# Substitutions in a minibinder against a JAB domain protein

The target is a JAB domain-containing protein from Eubacterium. The site lies mainly on two helices and their adjoining loops, and faces a three-helix minibinder.

Target sequence: MAVFISLHYSLRQKMMSERNFKITNLSSFDARKAYGANLLRAQKTEAVAVINLDKNMDIISTSVISHGGANFSQVSPSELIKAVMYEQPKYIIIMHNHPDGDSNPSLQDFNFTVNAKEIFNSVGFKLIDHVIIGSDSEYSMSESANKYFTD

Starting binder: MTLEEFMEMDGRTAEQLLQMLRDRIAELKKQEAALENDPENSPKTQRQLAYVRIALDILYEQVAEIKAYIAQ

All structures and binding outcomes here are computed predictions, and none has been measured experimentally.

Each variant is made from, and compared with, the parent sequence, meaning the best design so far. Residues numbered above 72 are the target's; the rest are the binder's unless marked otherwise.

## Binder helix 2 and its neighbours

What does Arg12Trp + Met20Glu + Gln48Tyr do?

Prediction: Predicted affinity decreases, so the parent sequence stays. Met20 rests against Tyr86 and Gln88 in a target loop, whereas Glu20 holds neither. Tyr48 adds Glu118 to its Ser122 contact, and Trp12 has no lasting partner. Replacing a nonpolar contact with a charge may be the cost.

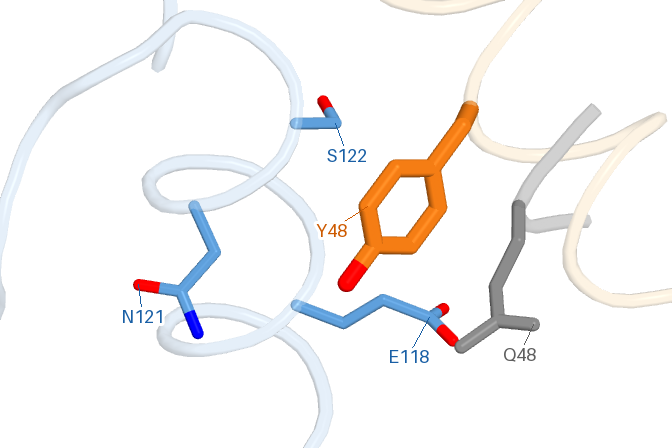
Gln48Tyr beside target Glu118, Asn121 and Ser122, with the old side chain gray, the new one orange and target residues blue. Here and below, any dashes link polar atoms that lie close in one sampled model; the text follows the consensus of the predictions, so the two can differ.

How does Arg24Lys fare alone?

Prediction: Predicted affinity increases greatly, and this becomes the parent sequence. Both positive side chains touch Phe125 and hydrogen-bond to the Val123 backbone, but lysine lies against Gln88 instead of Met85. The binder shifts, bringing Ile58 onto Met85 and letting Glu65 hydrogen-bond to Tyr86. The benefit may come from this repositioning.

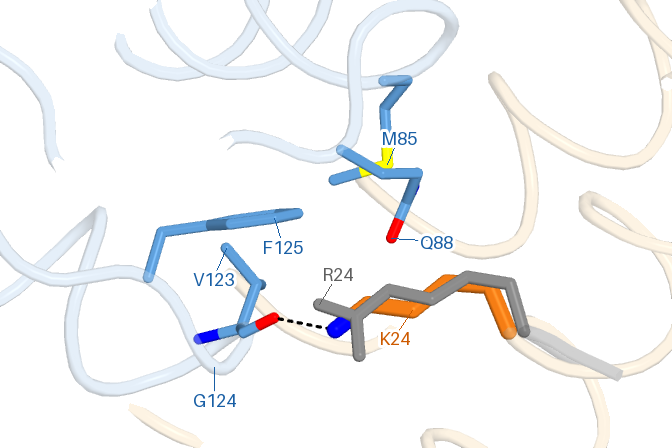
Arg24Lys with target Met85, Gln88, Val123 and Phe125.

What follows from Leu3Phe + Lys24Arg + Glu65Lys?

Prediction: Predicted affinity decreases, and the variant is dropped. Phe3 leaves Tyr86 for target Met1 and Phe4, while Lys65 loses the Tyr86 hydrogen bond. The binder shifts, and Arg24 bonds to Gln88 but leaves Phe125. A looser hold on Tyr86 is one plausible cause.

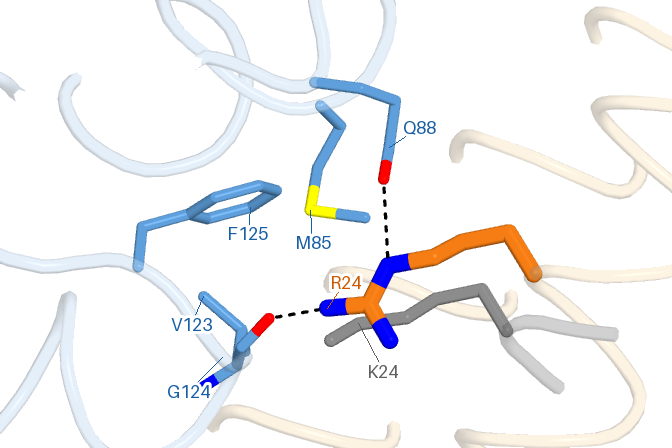
Lys24Arg with target Met85, Gln88, Val123 and Phe125.

What happens with Arg12Val + Leu28Trp + Arg47Tyr?

Prediction: There is a large decrease in predicted affinity, and the parent sequence stands. The binder sits differently, with Trp28 reaching beyond leucine's partner Val123 to Met85 and Phe125. Neutral Tyr47 cannot keep arginine's salt bridge to Glu118, and Val12 makes no stable contact. Either the lost charge pair or the added bulk could be responsible.

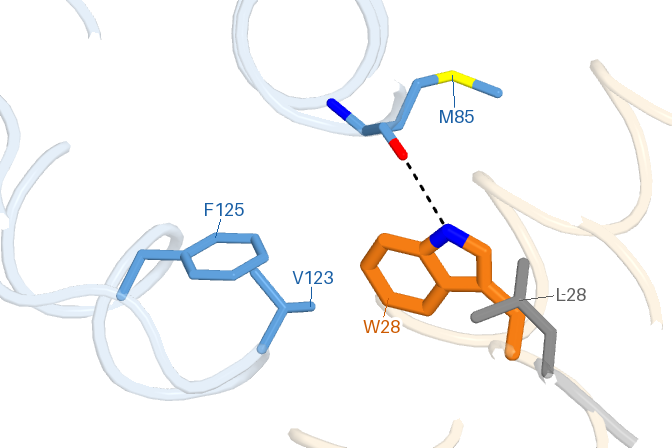
Leu28Trp with target Met85, Val123 and Phe125, the old binder overlaid on the new pose.

## Binder helices 1 and 3

How does Met1Phe + Val52Met + Ile58His compare?

Prediction: Predicted affinity decreases sharply, so none is kept. Positions 1 and 52 only graze the target before and after. Ile58 lies against Ile81, Lys82 and Met85; His58 keeps Lys82 and hydrogen-bonds to Ser78. Polar bonds seem a poor exchange for covering this hydrophobic patch.

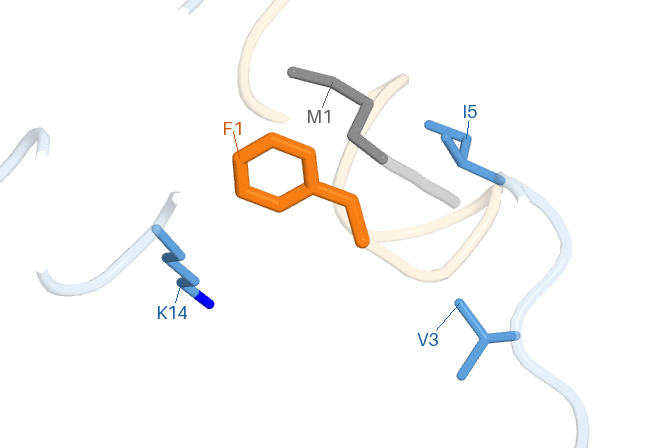
Met1Phe with target Val3, Ile5 and Lys14, the old binder overlaid on the new pose.

What is the effect of Glu5Arg + Asp10Thr?

Prediction: Predicted affinity increases, and both enter the parent sequence. In helix 1, position 5 still has no regular partner, and Thr10 only brushes target Ile60. Elsewhere, Leu17 gains contact with Tyr86. Removing negative charge might help, but the direct contacts do not explain the result.

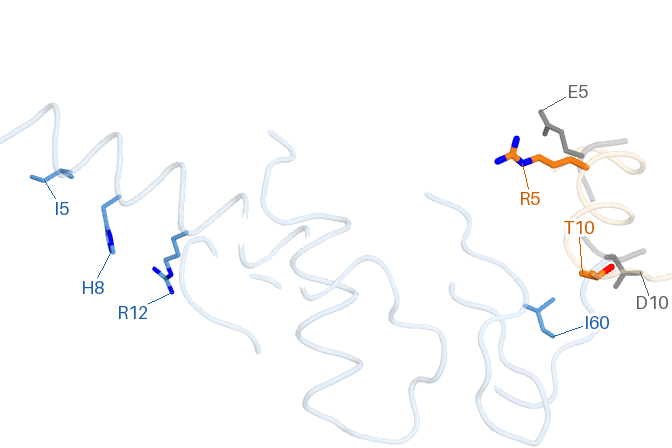
Glu5Arg + Asp10Thr with target Ile5, His8, Arg12 and Ile60.

What does Phe6Tyr + Leu17Phe + Gln62Trp do?

Prediction: The set decreases predicted affinity and is discarded. Positions 6 and 17 keep their partners, while Trp62 spreads from Tyr86 onto Lys82 and Met85. However, Tyr86 loses Leu21 and its bond to Glu65, and Met85 loses Ile58. The larger rings may displace useful neighbours.

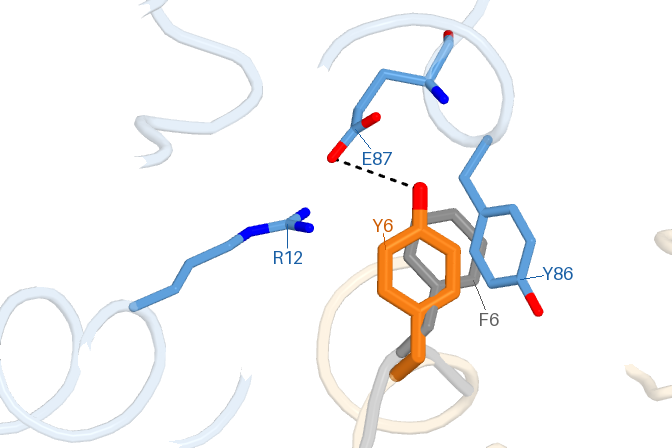
Phe6Tyr with target Arg12, Tyr86 and Glu87, the old binder overlaid on the new pose.

How does Lys24Tyr + Ile54Leu + Ile58Val fare?

Prediction: Predicted affinity decreases greatly, leaving the parent sequence in place. Tyr24 keeps lysine's contacts and adds Met85, Leu54 adds Pro77, and the shorter Val58 loses Met85. Lost charge at 24 or reduced nonpolar bulk at 58 could outweigh the additions.

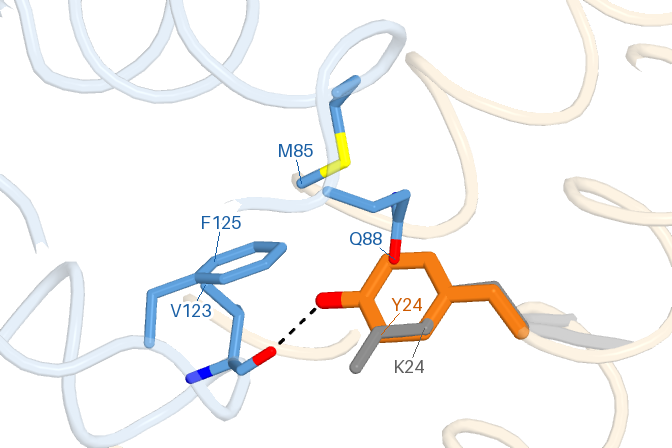
Lys24Tyr with target Met85, Gln88, Val123 and Phe125, the old binder overlaid on the new pose.

## The target loop from Met85 to Gln88

What happens with Phe6Arg + Leu17Tyr + Leu21Ala?

Prediction: An increase in predicted affinity makes this the parent sequence. Arg6 and Tyr17 preserve contact with Tyr86 and engage Glu87, through a salt bridge and a hydrogen bond respectively. Ala21 and Leu3 lose Tyr86, but Arg12 also pairs with Glu87, Met20 gains a backbone hydrogen bond with Gln88, and Lys24 reaches Met85. Complementing the acidic Glu87 probably helps, though no substitution is isolated.

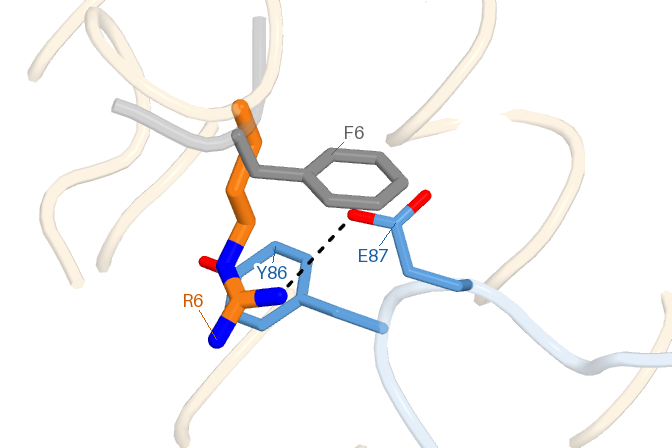
Phe6Arg with target Tyr86 and Glu87, the old binder overlaid on the new pose.

What follows from Arg5Gln + Gln62Glu + Ile66Leu?

Prediction: Predicted affinity is about unchanged, and the parent sequence stays. Gln5 remains outside the interface, Glu62 loses Met85, and Leu66 leaves Tyr86. The Arg6 salt bridge and Glu65 hydrogen bond also disappear. New contacts, Ala55 with Met85 and Ile58 with Tyr86, may compensate.

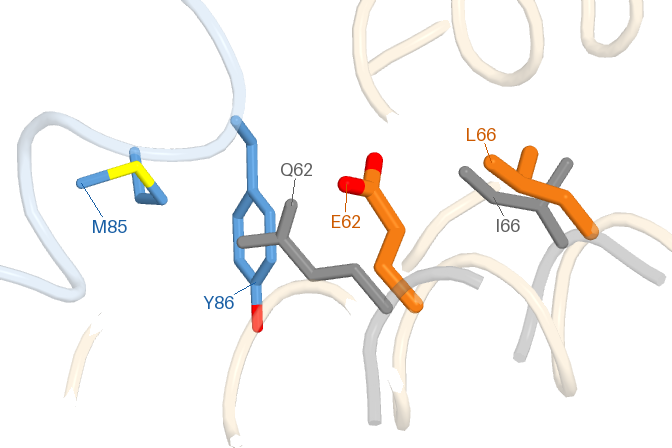
Gln62Glu + Ile66Leu with target Met85 and Tyr86.

How does Met20Leu + Lys24Tyr + Glu65Ala compare?

Prediction: Predicted affinity decreases steeply, so the variant is set aside. Leu20 keeps the backbone bond but no longer nestles against Gln88, and Ala65 cannot hydrogen-bond to Tyr86. Tyr24 retains all of lysine's partners. Its presence in another large decrease casts suspicion on it, although other substitutions accompany it both times.

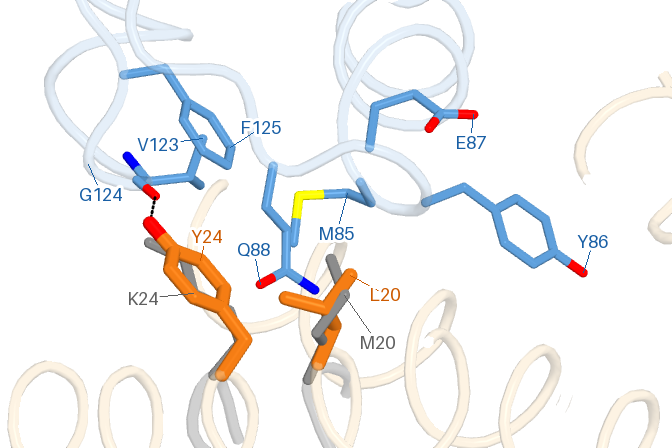
Lys24Tyr + Met20Leu with target Met85, Tyr86, Gln88, Val123 and Phe125.

What does Lys24Arg do alone in this parent sequence?

Prediction: Predicted affinity holds roughly level, and Lys24 stays. Arginine gives up Met85 and the Val123 backbone bond but hydrogen-bonds to Gln88. Lysine's earlier advantage therefore appears to depend on the surrounding sequence.

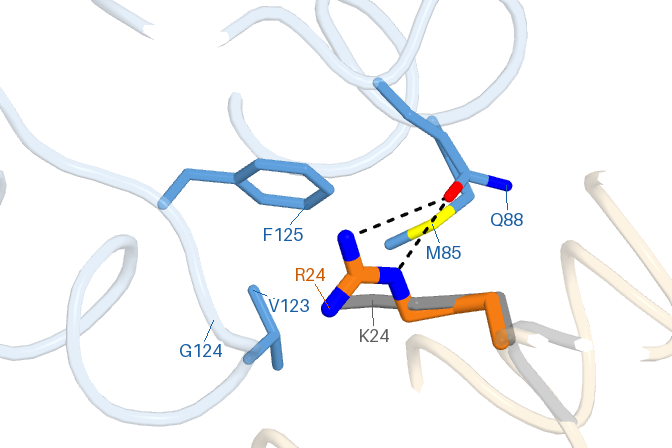
Lys24Arg beside target Met85, Gln88, Val123 and Phe125.

What is the effect of Ala21Phe + Leu28Ala + Ile66Leu?

Prediction: Little changes in predicted affinity, and the parent sequence is retained. Phe21 gains Tyr86 and Leu66 maintains contact with it, while Ala28 loses Val123 and Met20 loses its backbone bond with Gln88. Gains and losses may cancel.

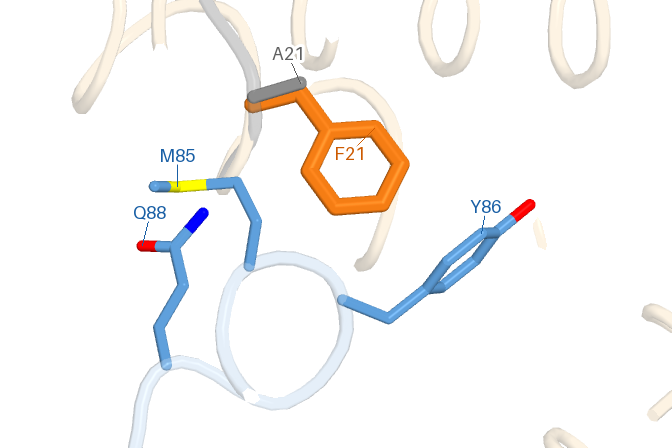
Ala21Phe with target Met85, Tyr86 and Gln88.

## Binder helix 3 and the amino terminus

How does Lys44Tyr + Arg47Asn + Ala55Trp fare?

Prediction: A large decrease in predicted affinity rules it out. Ala55 touches only Val123, whereas Trp55 reaches into a hydrophobic cluster including Ile81, Ile119 and Phe120. Nearby, Tyr51 loses Pro77 and Ile54 loses Ser78, which suggests crowding. Asn47 also forfeits the Glu118 salt bridge, and Tyr44 loses lysine's faint contact there.

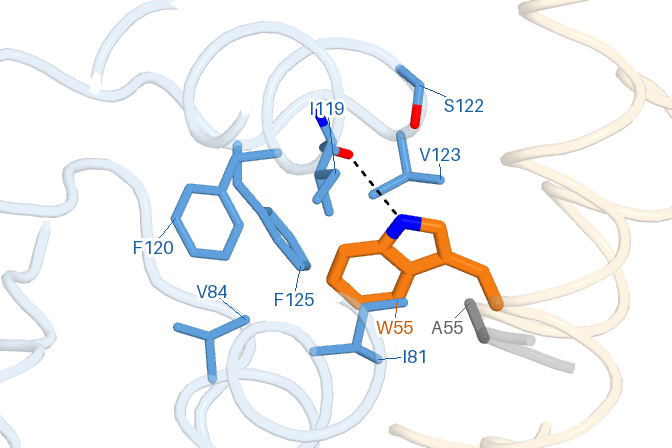
Ala55Trp with target Ile81, Val84, Ile119, Phe120, Val123 and Phe125.

What happens with Val52Ser + Ala55Ile + Glu65Gln?

Prediction: Predicted affinity decreases greatly, and nothing is carried forward. Gln65 preserves the Tyr86 bond, and Ser52 loses only marginal contacts. Ile55 adds Ile81, but helix 2 loses contacts with Met85, Ser122 and Val123. A larger residue at 55 may again prop the surfaces apart.

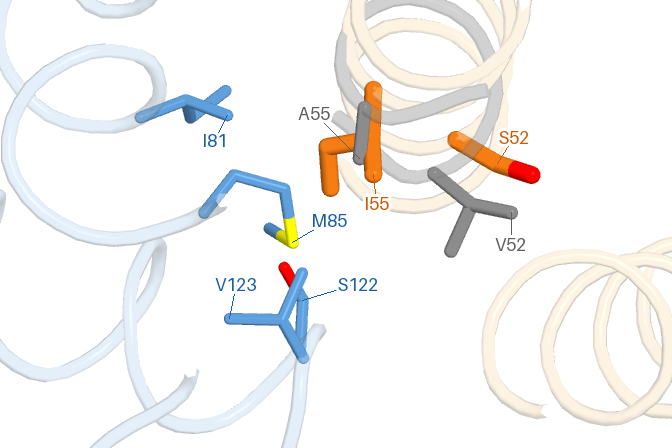
Ala55Ile + Val52Ser with target Ile81, Met85, Ser122 and Val123.

What does Met1Asn do?

Prediction: Predicted affinity is essentially the same, so Met1 stays. Neither side chain holds a target contact, which is consistent with a chain end outside the interface.

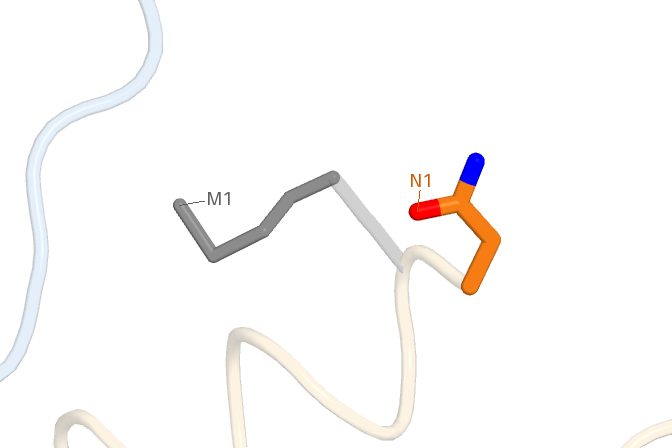
Met1Asn, the old binder overlaid on the new pose, with no target residue near enough to draw.

## The whole interface

The best design carries Glu5Arg + Phe6Arg + Asp10Thr + Leu17Tyr + Leu21Ala + Arg24Lys. Its predicted affinity is far above that of the start, and its interface is modelled with confidence.

Final binder: MTLERRMEMTGRTAEQYLQMARDKIAELKKQEAALENDPENSPKTQRQLAYVRIALDILYEQVAEIKAYIAQ

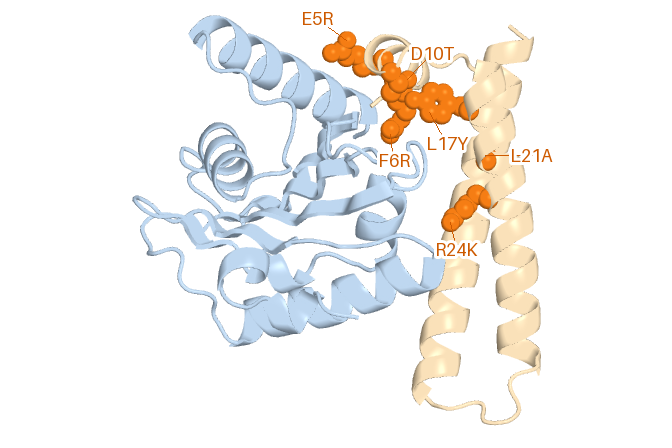
The final complex, with the target pale blue, the binder pale orange and side chains that differ from the start as orange spheres.

The predictions favor a hydrophobic centre with polar partners around it. Binder Tyr51, Ile54, Ile58 and Leu59 cover the target surface around Ile81, Met85 and Ile119, with a small alanine at 55. Along the target loop, they favor positive or hydrogen-bonding side chains at 6, 12 and 17 for Glu87, methionine at 20 for Gln88, and a hydrogen-bond partner at 65 for Tyr86. Position 24 suits lysine, or arginine in the final context, and Arg47 supplies a positive charge opposite Glu118.

The predictions disfavor variants with bulk at 28 or 55, tyrosine at 24, a polar or shorter residue at 58, or no charge at 47, though each of these comes from combined substitutions. Extra contacts from a large side chain often accompany lower predicted affinity when its neighbours lose theirs.